A minibinder for 6,7-dimethyl-8-ribityllumazine synthase

A phenylalanine on a strand, flanked by helices bearing methionines and leucine, marked the binding site on this target, the 6,7-dimethyl-8-ribityllumazine synthase of Candidatus Falkowbacteria. All structures and outcomes described here were computed, and none was tested experimentally.

Target sequence: MKSNKKIKIAIVAANFYPGITGRLISGARTVLRTAGVLEKNITVQLVPGCFELPLACQKMAQRKTCDALIALGCAIRGETDHYTYIAQGMTHGIMDVMLKYDKPIGFGVILVDSRKLALARSGAKINYGAGAAQAALAILHNKE

Starting binder sequence: MEKSTAEEKKLDDGSKKLYILLKMKDGKSAYLYVPIRDDDDDDEDKKQFKLILKLAKEYVKTH

Here is the predicted structure of the unmutated complex.
């Protein structure tokens, strides 16, 4: 894909686990940069937790200067209060936004039982942020 | 009569990554990428994918 220079991407990241979230953002930005998306066309918006992702994604999706979104975050069962409730509300809300605004949202949220598992999914071999960016670009490419 | 569906799909780029395709009865569709490999032996990745797929199937039953 040679025309990614004009693509505008919003990264919306839940920062409840700042170290993990930072690694997810880095993974996503690396994919976008390698694909030719210009740094000036990448916006990063932080929210406190995963439950805040759908509204923030909606606010970005409403903008004409947003072609696709990447939702990032992490929830760990036993550390994140109301884990199951948060996972359901977040996931359904993101689906609402994707369908309402017809804009791709790469879903790079880690939902695991331990911090060790979350670190493994925000590393060099496996990075849910990188995967979410790849998905957002792939969906945008199919819509051309 | 057309039904809304949520289906597991494999990413068609030579990777073994999975995603969930939502096809709504009104003709809209969406892709929910969960970066789980098709050949992943890790029970935790499979558990996470099953959770998201369950949530997606619940979503389409009410939409």
């Amino acid at each position: 894909m040679k025309s990614n220079k004009k693509i505008k991407i919003a990264i919306v990241a839940a920062n409840f686990y700042p170290g993990i979230t930072g690694r997810l953002i880095s993974g996503a930005r690396t994919v976008l940069r390698t694909a030719g998306v210009l740094e000036k066309n990448i916006t990063v918006q932080l929210v406190p937790g995963c439950f805040e992702l759908p509204l923030a994604c909606q606010k970005m999706a409403q903008r004409k200067t947003c072609d696709a979104l990447i939702a990032l975050g992490c929830a760990i069962r036993g550390e994140t209060d109301h884990y199951t409730y948060i996972a359901q509300g977040m996931t359904h809300g993101i689906m609402d936004v994707m369908l309402k605004y017809d804009k791709p949202i790469g879903f790079g949220v880690i939902l695991v039982d331990s911090r060790k598992l979350a670190l493994a999914r925000s590393g060099a071999k496996i990075n849910y942020g990188a995967g979410a960016a790849q998905a957002a670009l792939a969906i945008l490419h199919n819509k051309e | 009569m057309e039904k809304s569906t949520a289906e597991e799909k494999k990413l068609d780029d030579g990777s073994k990554k999975l995603y969930i395709l939502l096809k709504m009865k009104d003709g809209k569709s969406a892709y929910l990428y969960v970066p789980i490999r098709d050949d992943d032996d890790d029970d935790e990745d499979k558990k996470q994918f099953k959770l998201i797929l369950k949530l997606a199937k619940e979503y389409v039953k009410t939409h």

Residues numbered up to 63 belong to the binder, and all higher numbers to the target. The starting binder, the first lead, laid its strands and helix around that phenylalanine, F107, and nearby M95, M98 and L99.

The first design changed K to M at position 28, P to I at position 35 and L to Q at position 55. K28 had grazed L99, P35 had touched Y128 and G131, and helical L55 had rested on A87, Q88 and T91. Binding was predicted to diminish sharply, and no reliable pose emerged. A polar amide may have suited the leucine's site poorly.

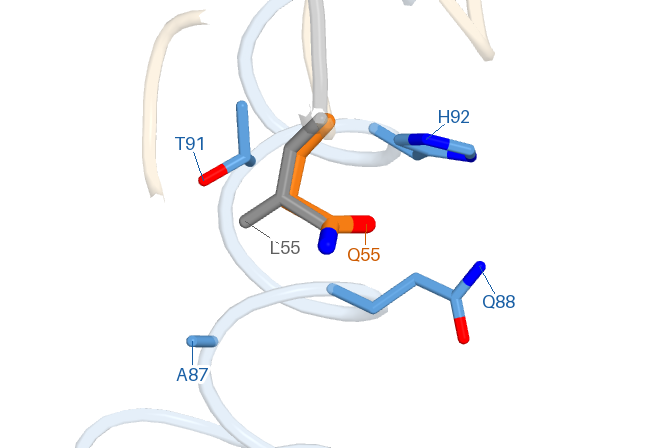
L to Q at position 55 beside A87, Q88, T91 and H92, with the old side chain gray, the new one orange and target residues blue. Each close-up shows one of several predicted models, with close polar atoms joined by dashes; the description keeps to bonds found in a majority of the models.

Next came L to A at position 32, a strand site against M98 and F107, and L to V at position 55, over A87, Q88 and T91. This too was predicted to diminish binding greatly, leaving the pose uncertain. Both smaller side chains probably left hydrophobic surface uncovered.

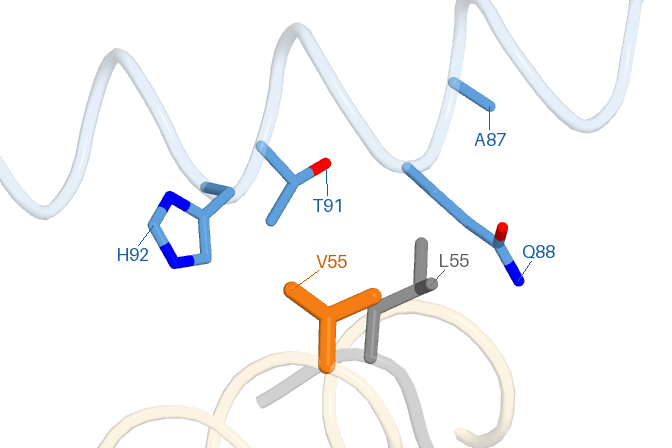
L to V at position 55 beside A87, Q88, T91 and H92.

Another design combined K to R at position 28, Y to F at position 31 and L to H at position 55. The first two sites had only brushed the target, while L55 lay against its helix. The substitutions were predicted to diminish binding. R28 packed on L99, F31 packed on I139 and H55 kept the leucine's partners, so the contacts did not explain the loss.

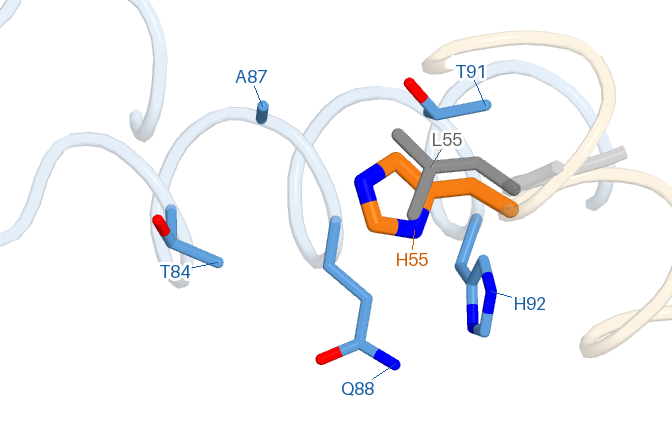
L to H at position 55 near A87, Q88, T91 and H92.

L to E at position 22 and L to F at position 32 replaced strand residues touching M95, and M98 and F107, respectively. Predicted binding diminished steeply, with no dependable pose. A charge against methionine and a bulky ring beside F107 were both plausible causes.

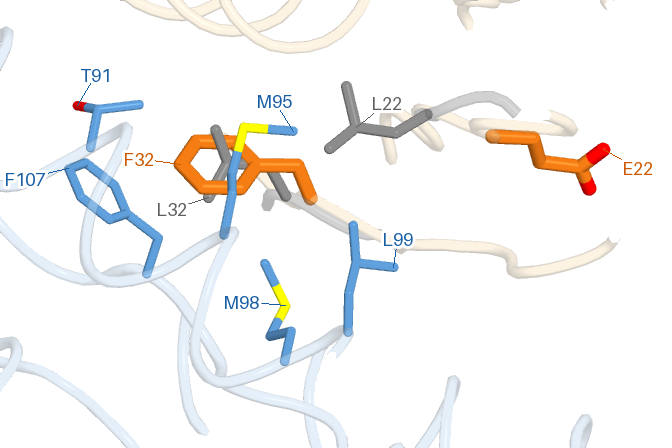
L to E at position 22 and L to F at position 32 near M95, M98 and F107.

P to I at position 35 was then joined by I to W at position 52 and E to N at position 58. P35 had met Y128 and G131, I52 had met F107, and E58 had skimmed Q88 and H92. The design was predicted to diminish binding. W52 reached T91 and L111 as well as F107, but I35 lost Y128, which may have offset that gain.

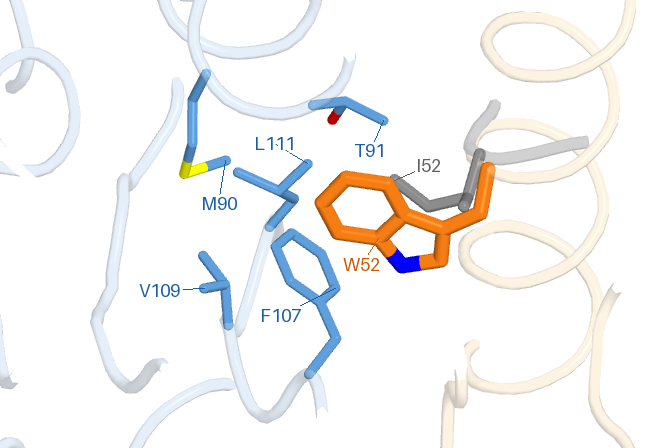
I to W at position 52 near T91, F107 and L111.

K to R at position 17, in a loop, accompanied V to L at position 34, on a strand. The old residues had barely reached Q134 and F107, respectively. The pair was predicted to boost binding and became the current lead. R17 hydrogen-bonded to Q134 and L34 packed on F107. Longer side chains apparently closed gaps, although their separate contributions were unknown.

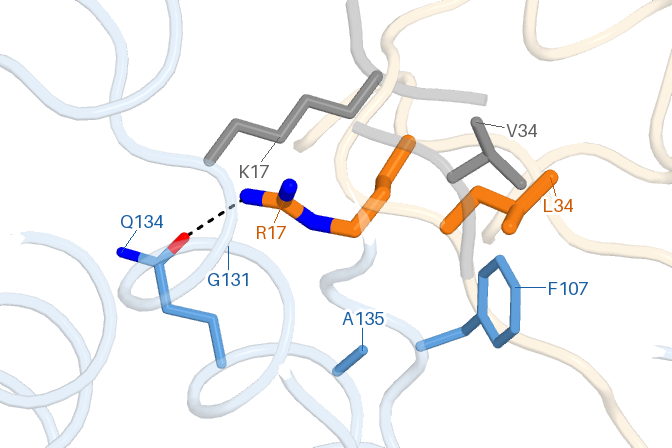
K to R at position 17 and V to L at position 34 with F107 and Q134.

The new lead received L to F at position 22, E to D at position 44 and D to F at position 45. L22 had touched M95, E44 had lain against L117 and R121, and D45 had formed a salt bridge with R121 and a hydrogen bond with Y128. Binding was predicted to diminish greatly, and the pose was unresolved. Phenylalanine could supply neither of the aspartate's polar interactions.

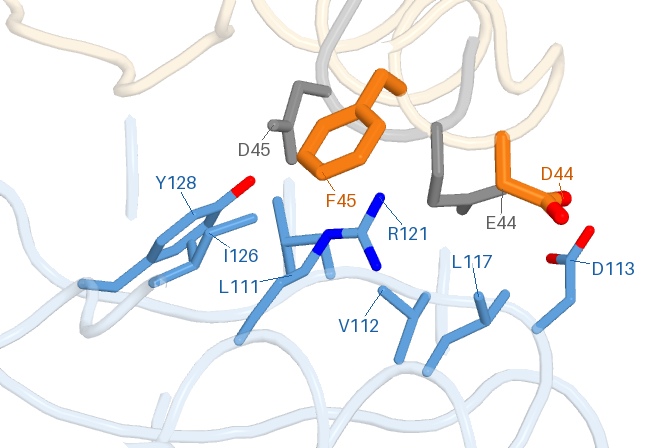
E to D at position 44 and D to F at position 45 near D113, L117, R121 and Y128.

The following design carried L to I at position 34, I to V at position 36 and Y to F at position 59. L34 had packed on F107, I36 had grazed Y128, and Y59 had covered H92, M95 and L99 while hydrogen-bonding to D96. These conservative changes were predicted to diminish binding severely, with no trustworthy pose. Losing the tyrosine hydroxyl, or branching close to the backbone at position 34, may have mattered.

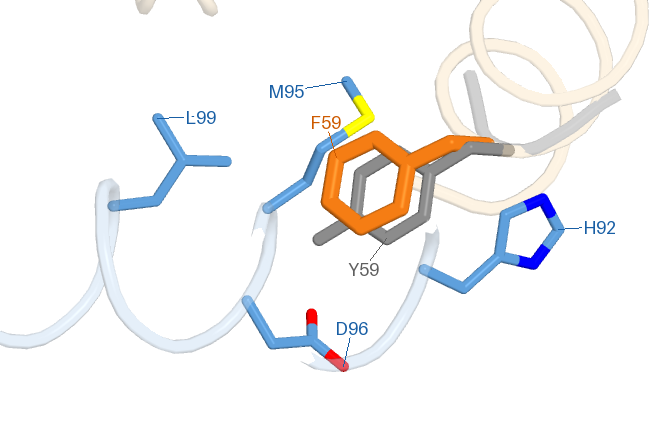
Y to F at position 59 beside H92, M95, D96 and L99.

L to F at position 32, beside F107, was paired with Y to R at position 33. Y33 had packed on A135 and I139 and hydrogen-bonded to F107, backbone to backbone. Predicted binding diminished heavily, and no pose was secure. Crowding or a charge on this nonpolar surface could have disturbed the strand pairing.

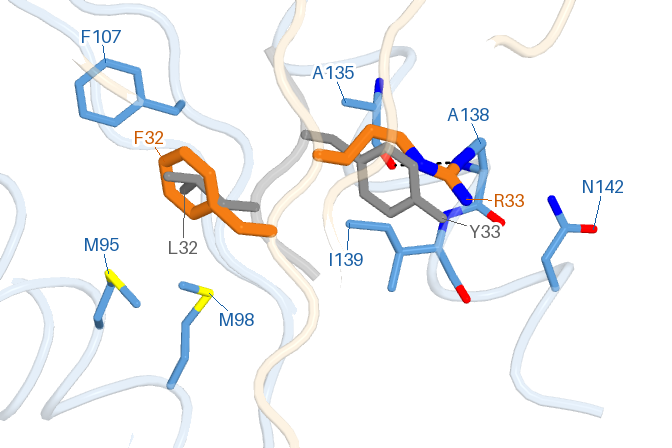
L to F at position 32 and Y to R at position 33 near F107, A135 and I139.

L to F at position 22, against M95, was tried with Y to F at position 33, against A135 and I139. The prediction was again greatly diminished binding without a reliable pose. Since F33 kept its ring, extra bulk at position 22 was a reasonable suspect, though the hydroxyl might also have counted.

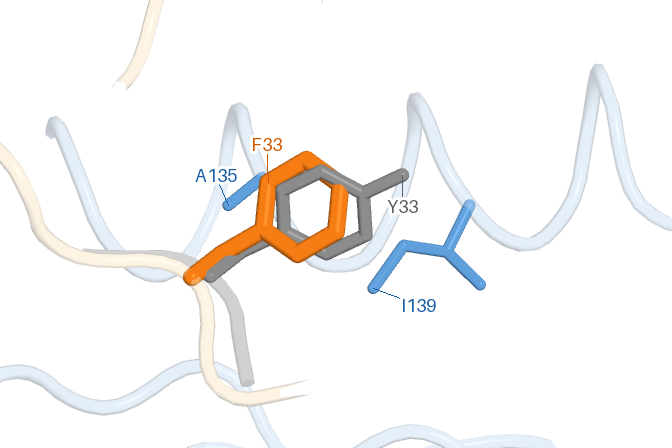
Y to F at position 33 beside A135 and I139.

Then came I to D at position 36, Q to Y at position 48 and Y to R at position 59. I36 had brushed Y128, Q48 had hydrogen-bonded to the backbone of V109 and L111, and Y59 had spanned H92 to L99. Binding was predicted to diminish drastically, and the binder could not be placed with confidence. Tyrosine probably could not mimic the glutamine amide against the target backbone.

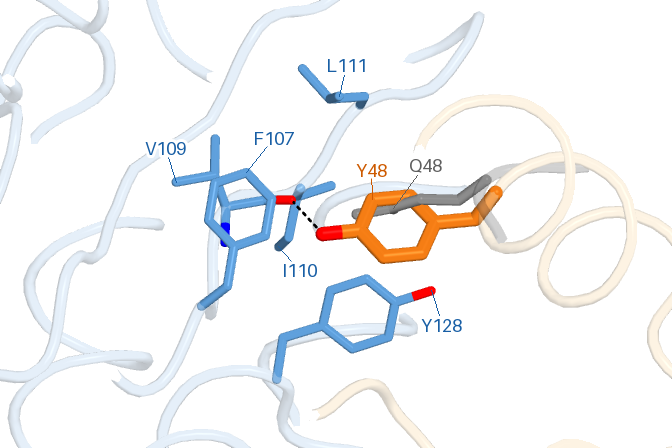
Q to Y at position 48 near V109, L111 and Y128.

Of the sites altered by S to N at position 15, R to F at position 17 and L to Y at position 53, only R17 had held a steady contact, with Q134. The design was predicted to diminish binding strongly and gave no settled pose. F17 could not make that hydrogen bond, though effects on the binder's fold were also possible.

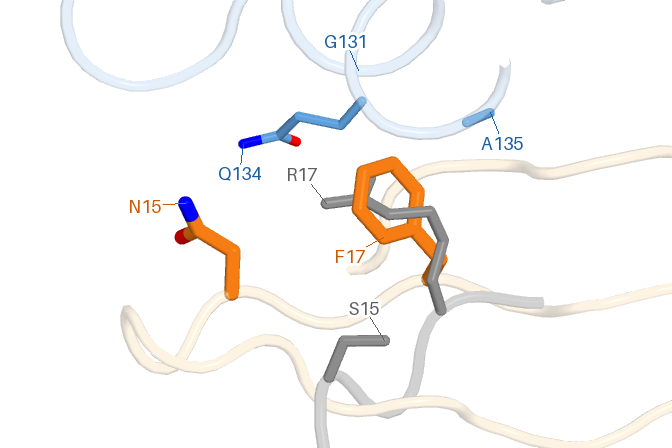
S to N at position 15 and R to F at position 17 near G131, Q134 and A135.

E to K at position 2, I to M at position 36 and H to R at position 63 all fell in loops. E2 had made no steady contact, while I36 and H63 had grazed Y128 and D96. Together they were predicted to boost binding, and all passed into the current lead. M36 packed on Y128, R63 formed a salt bridge with D96, and Y33 extended its backbone pairing to I105. The gain plausibly came from these firmer contacts, though no substitution was isolated.

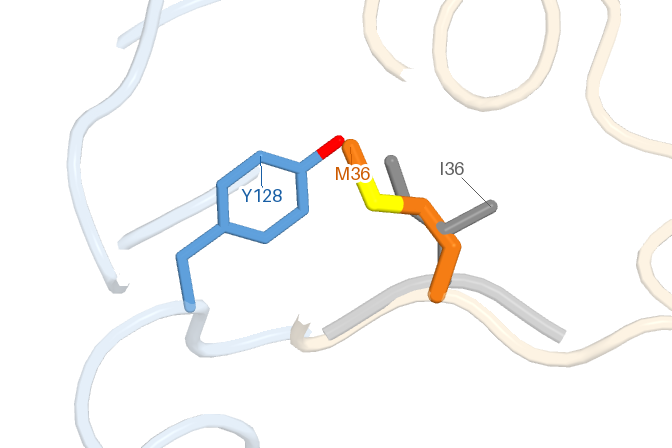
I to M at position 36 beside Y128.

This lead was given Y to L at position 31, L to M at position 55 and Y to H at position 59. Y31 had skimmed M98, P104 and I105, while L55 and Y59 had lined the target helix from A87 to L99. Predicted binding diminished sharply. L31 touched I139 and M55 kept its partners. H59 still bonded to D96 but missed L99, suggesting that the larger ring had been useful.

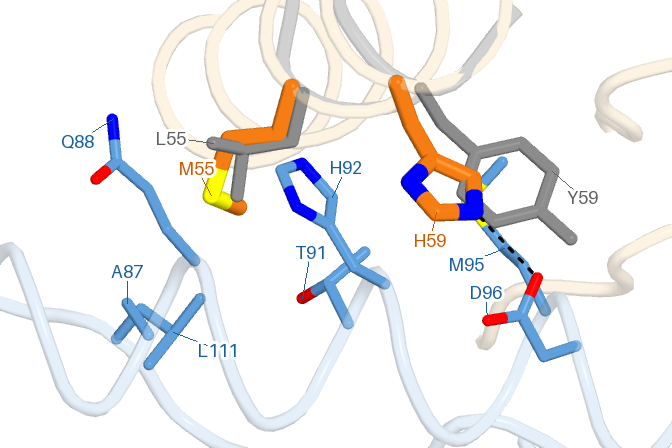
L to M at position 55 and Y to H at position 59 along T91, H92, M95 and D96.

L to V at position 34, on F107, was combined with L to F at position 55, on A87, Q88 and T91. The pair was predicted to diminish binding. Both kept their partners, but the contacts of R17 with A135, Y33 with I105 and M36 with Y128 disappeared, perhaps because the binder sat differently.

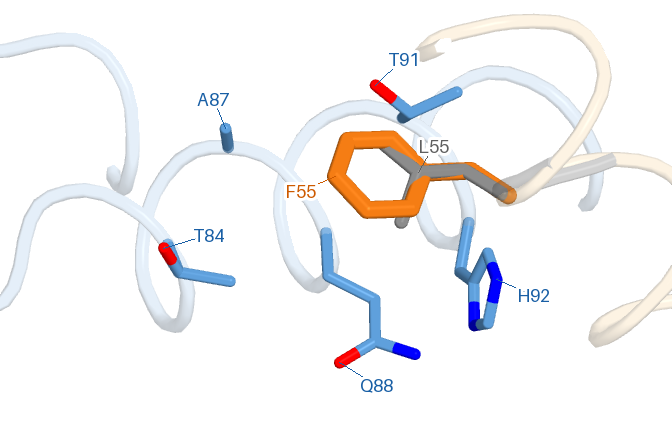
L to F at position 55 near A87, Q88, T91 and H92.

Another design made D to S at position 45, Q to L at position 48 and E to R at position 58. D45 had engaged R121 and Y128, Q48 had bonded to the L111 backbone, and E58 had barely met the target. Binding was predicted to diminish greatly, with the pose in doubt. Losing both the carboxylate and the amide was the likely cause.

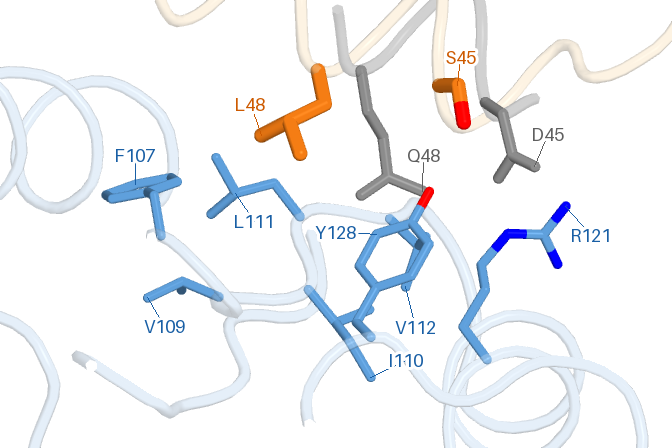
D to S at position 45 and Q to L at position 48 near L111, R121 and Y128, with the variant laid onto the earlier pose.

L to I at position 22, L to M at position 55 and E to L at position 58 altered a contact with M95, the packing on A87, Q88 and T91, and a glancing approach to Q88 and H92. They were predicted to diminish binding steeply. I22 and M55 kept their partners and L58 packed on H92, so the contacts offered no explanation.

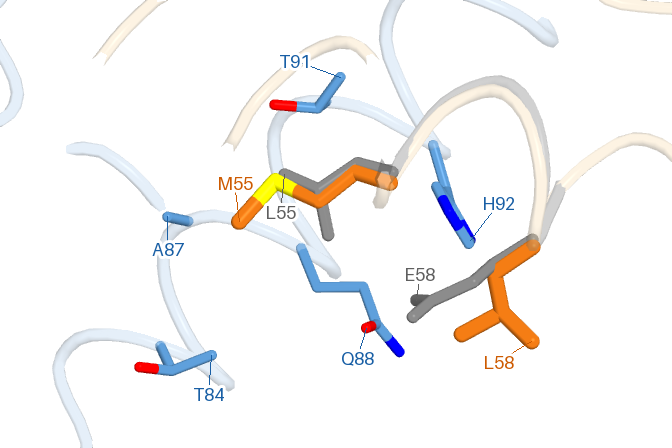
L to M at position 55 and E to L at position 58 near Q88, T91 and H92.

L to R at position 32 and D to I at position 45 replaced the partner of M98 and F107 and a partner of R121 and Y128. Predicted binding diminished severely, and no convincing pose remained. A charge in the hydrophobic patch and the loss of a salt bridge could each have contributed.

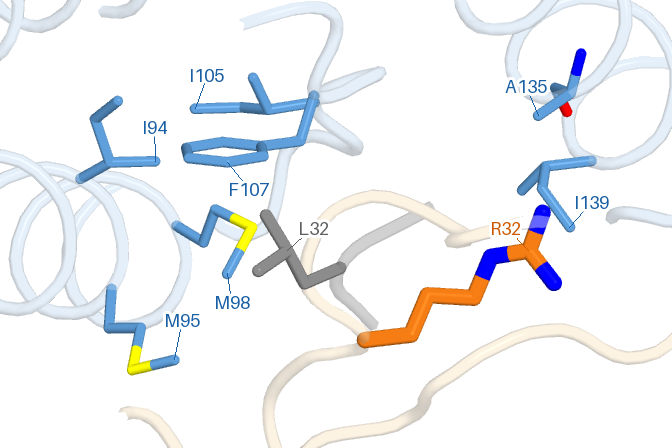
L to R at position 32 near M98 and F107, with the variant laid onto the earlier pose.

The best design overall was therefore the lead carrying K2, R17, L34, M36 and R63. It was predicted to bind far better than the start, with a confidently modelled interface.

Final binder sequence: MKKSTAEEKKLDDGSKRLYILLKMKDGKSAYLYLPMRDDDDDDEDKKQFKLILKLAKEYVKTR

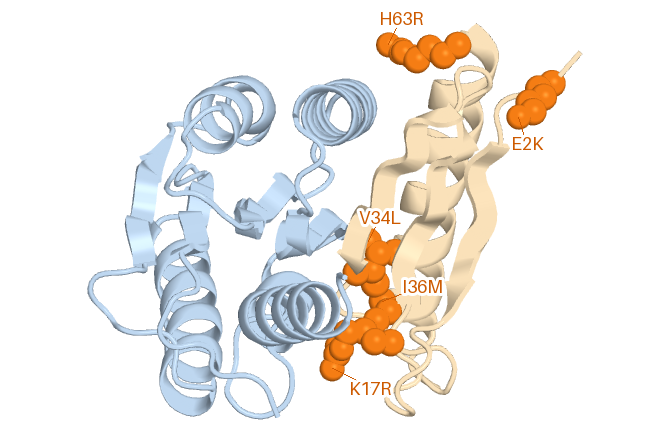
The final complex, with the target pale blue, the binder pale orange and side chains that differ from the start as orange spheres.

Because substitutions always came in groups, the preferences at single positions remained inferences. The predictions favored a hydrophobic center, with leucines at positions 22, 32 and 34 and isoleucine at 52 covering M95, M98 and F107. They favored Y33 pairing with the target strand, and L55 and Y59 lying along its helix. Around this center they favored D45 for R121, Q48 for the L111 backbone, and long side chains at the rim: R17 for Q134, M36 for Y128 and R63 for D96. They disfavored designs that put charge into the center, resized or reshaped its leucines, or stripped the polar groups from positions 45, 48 and 59.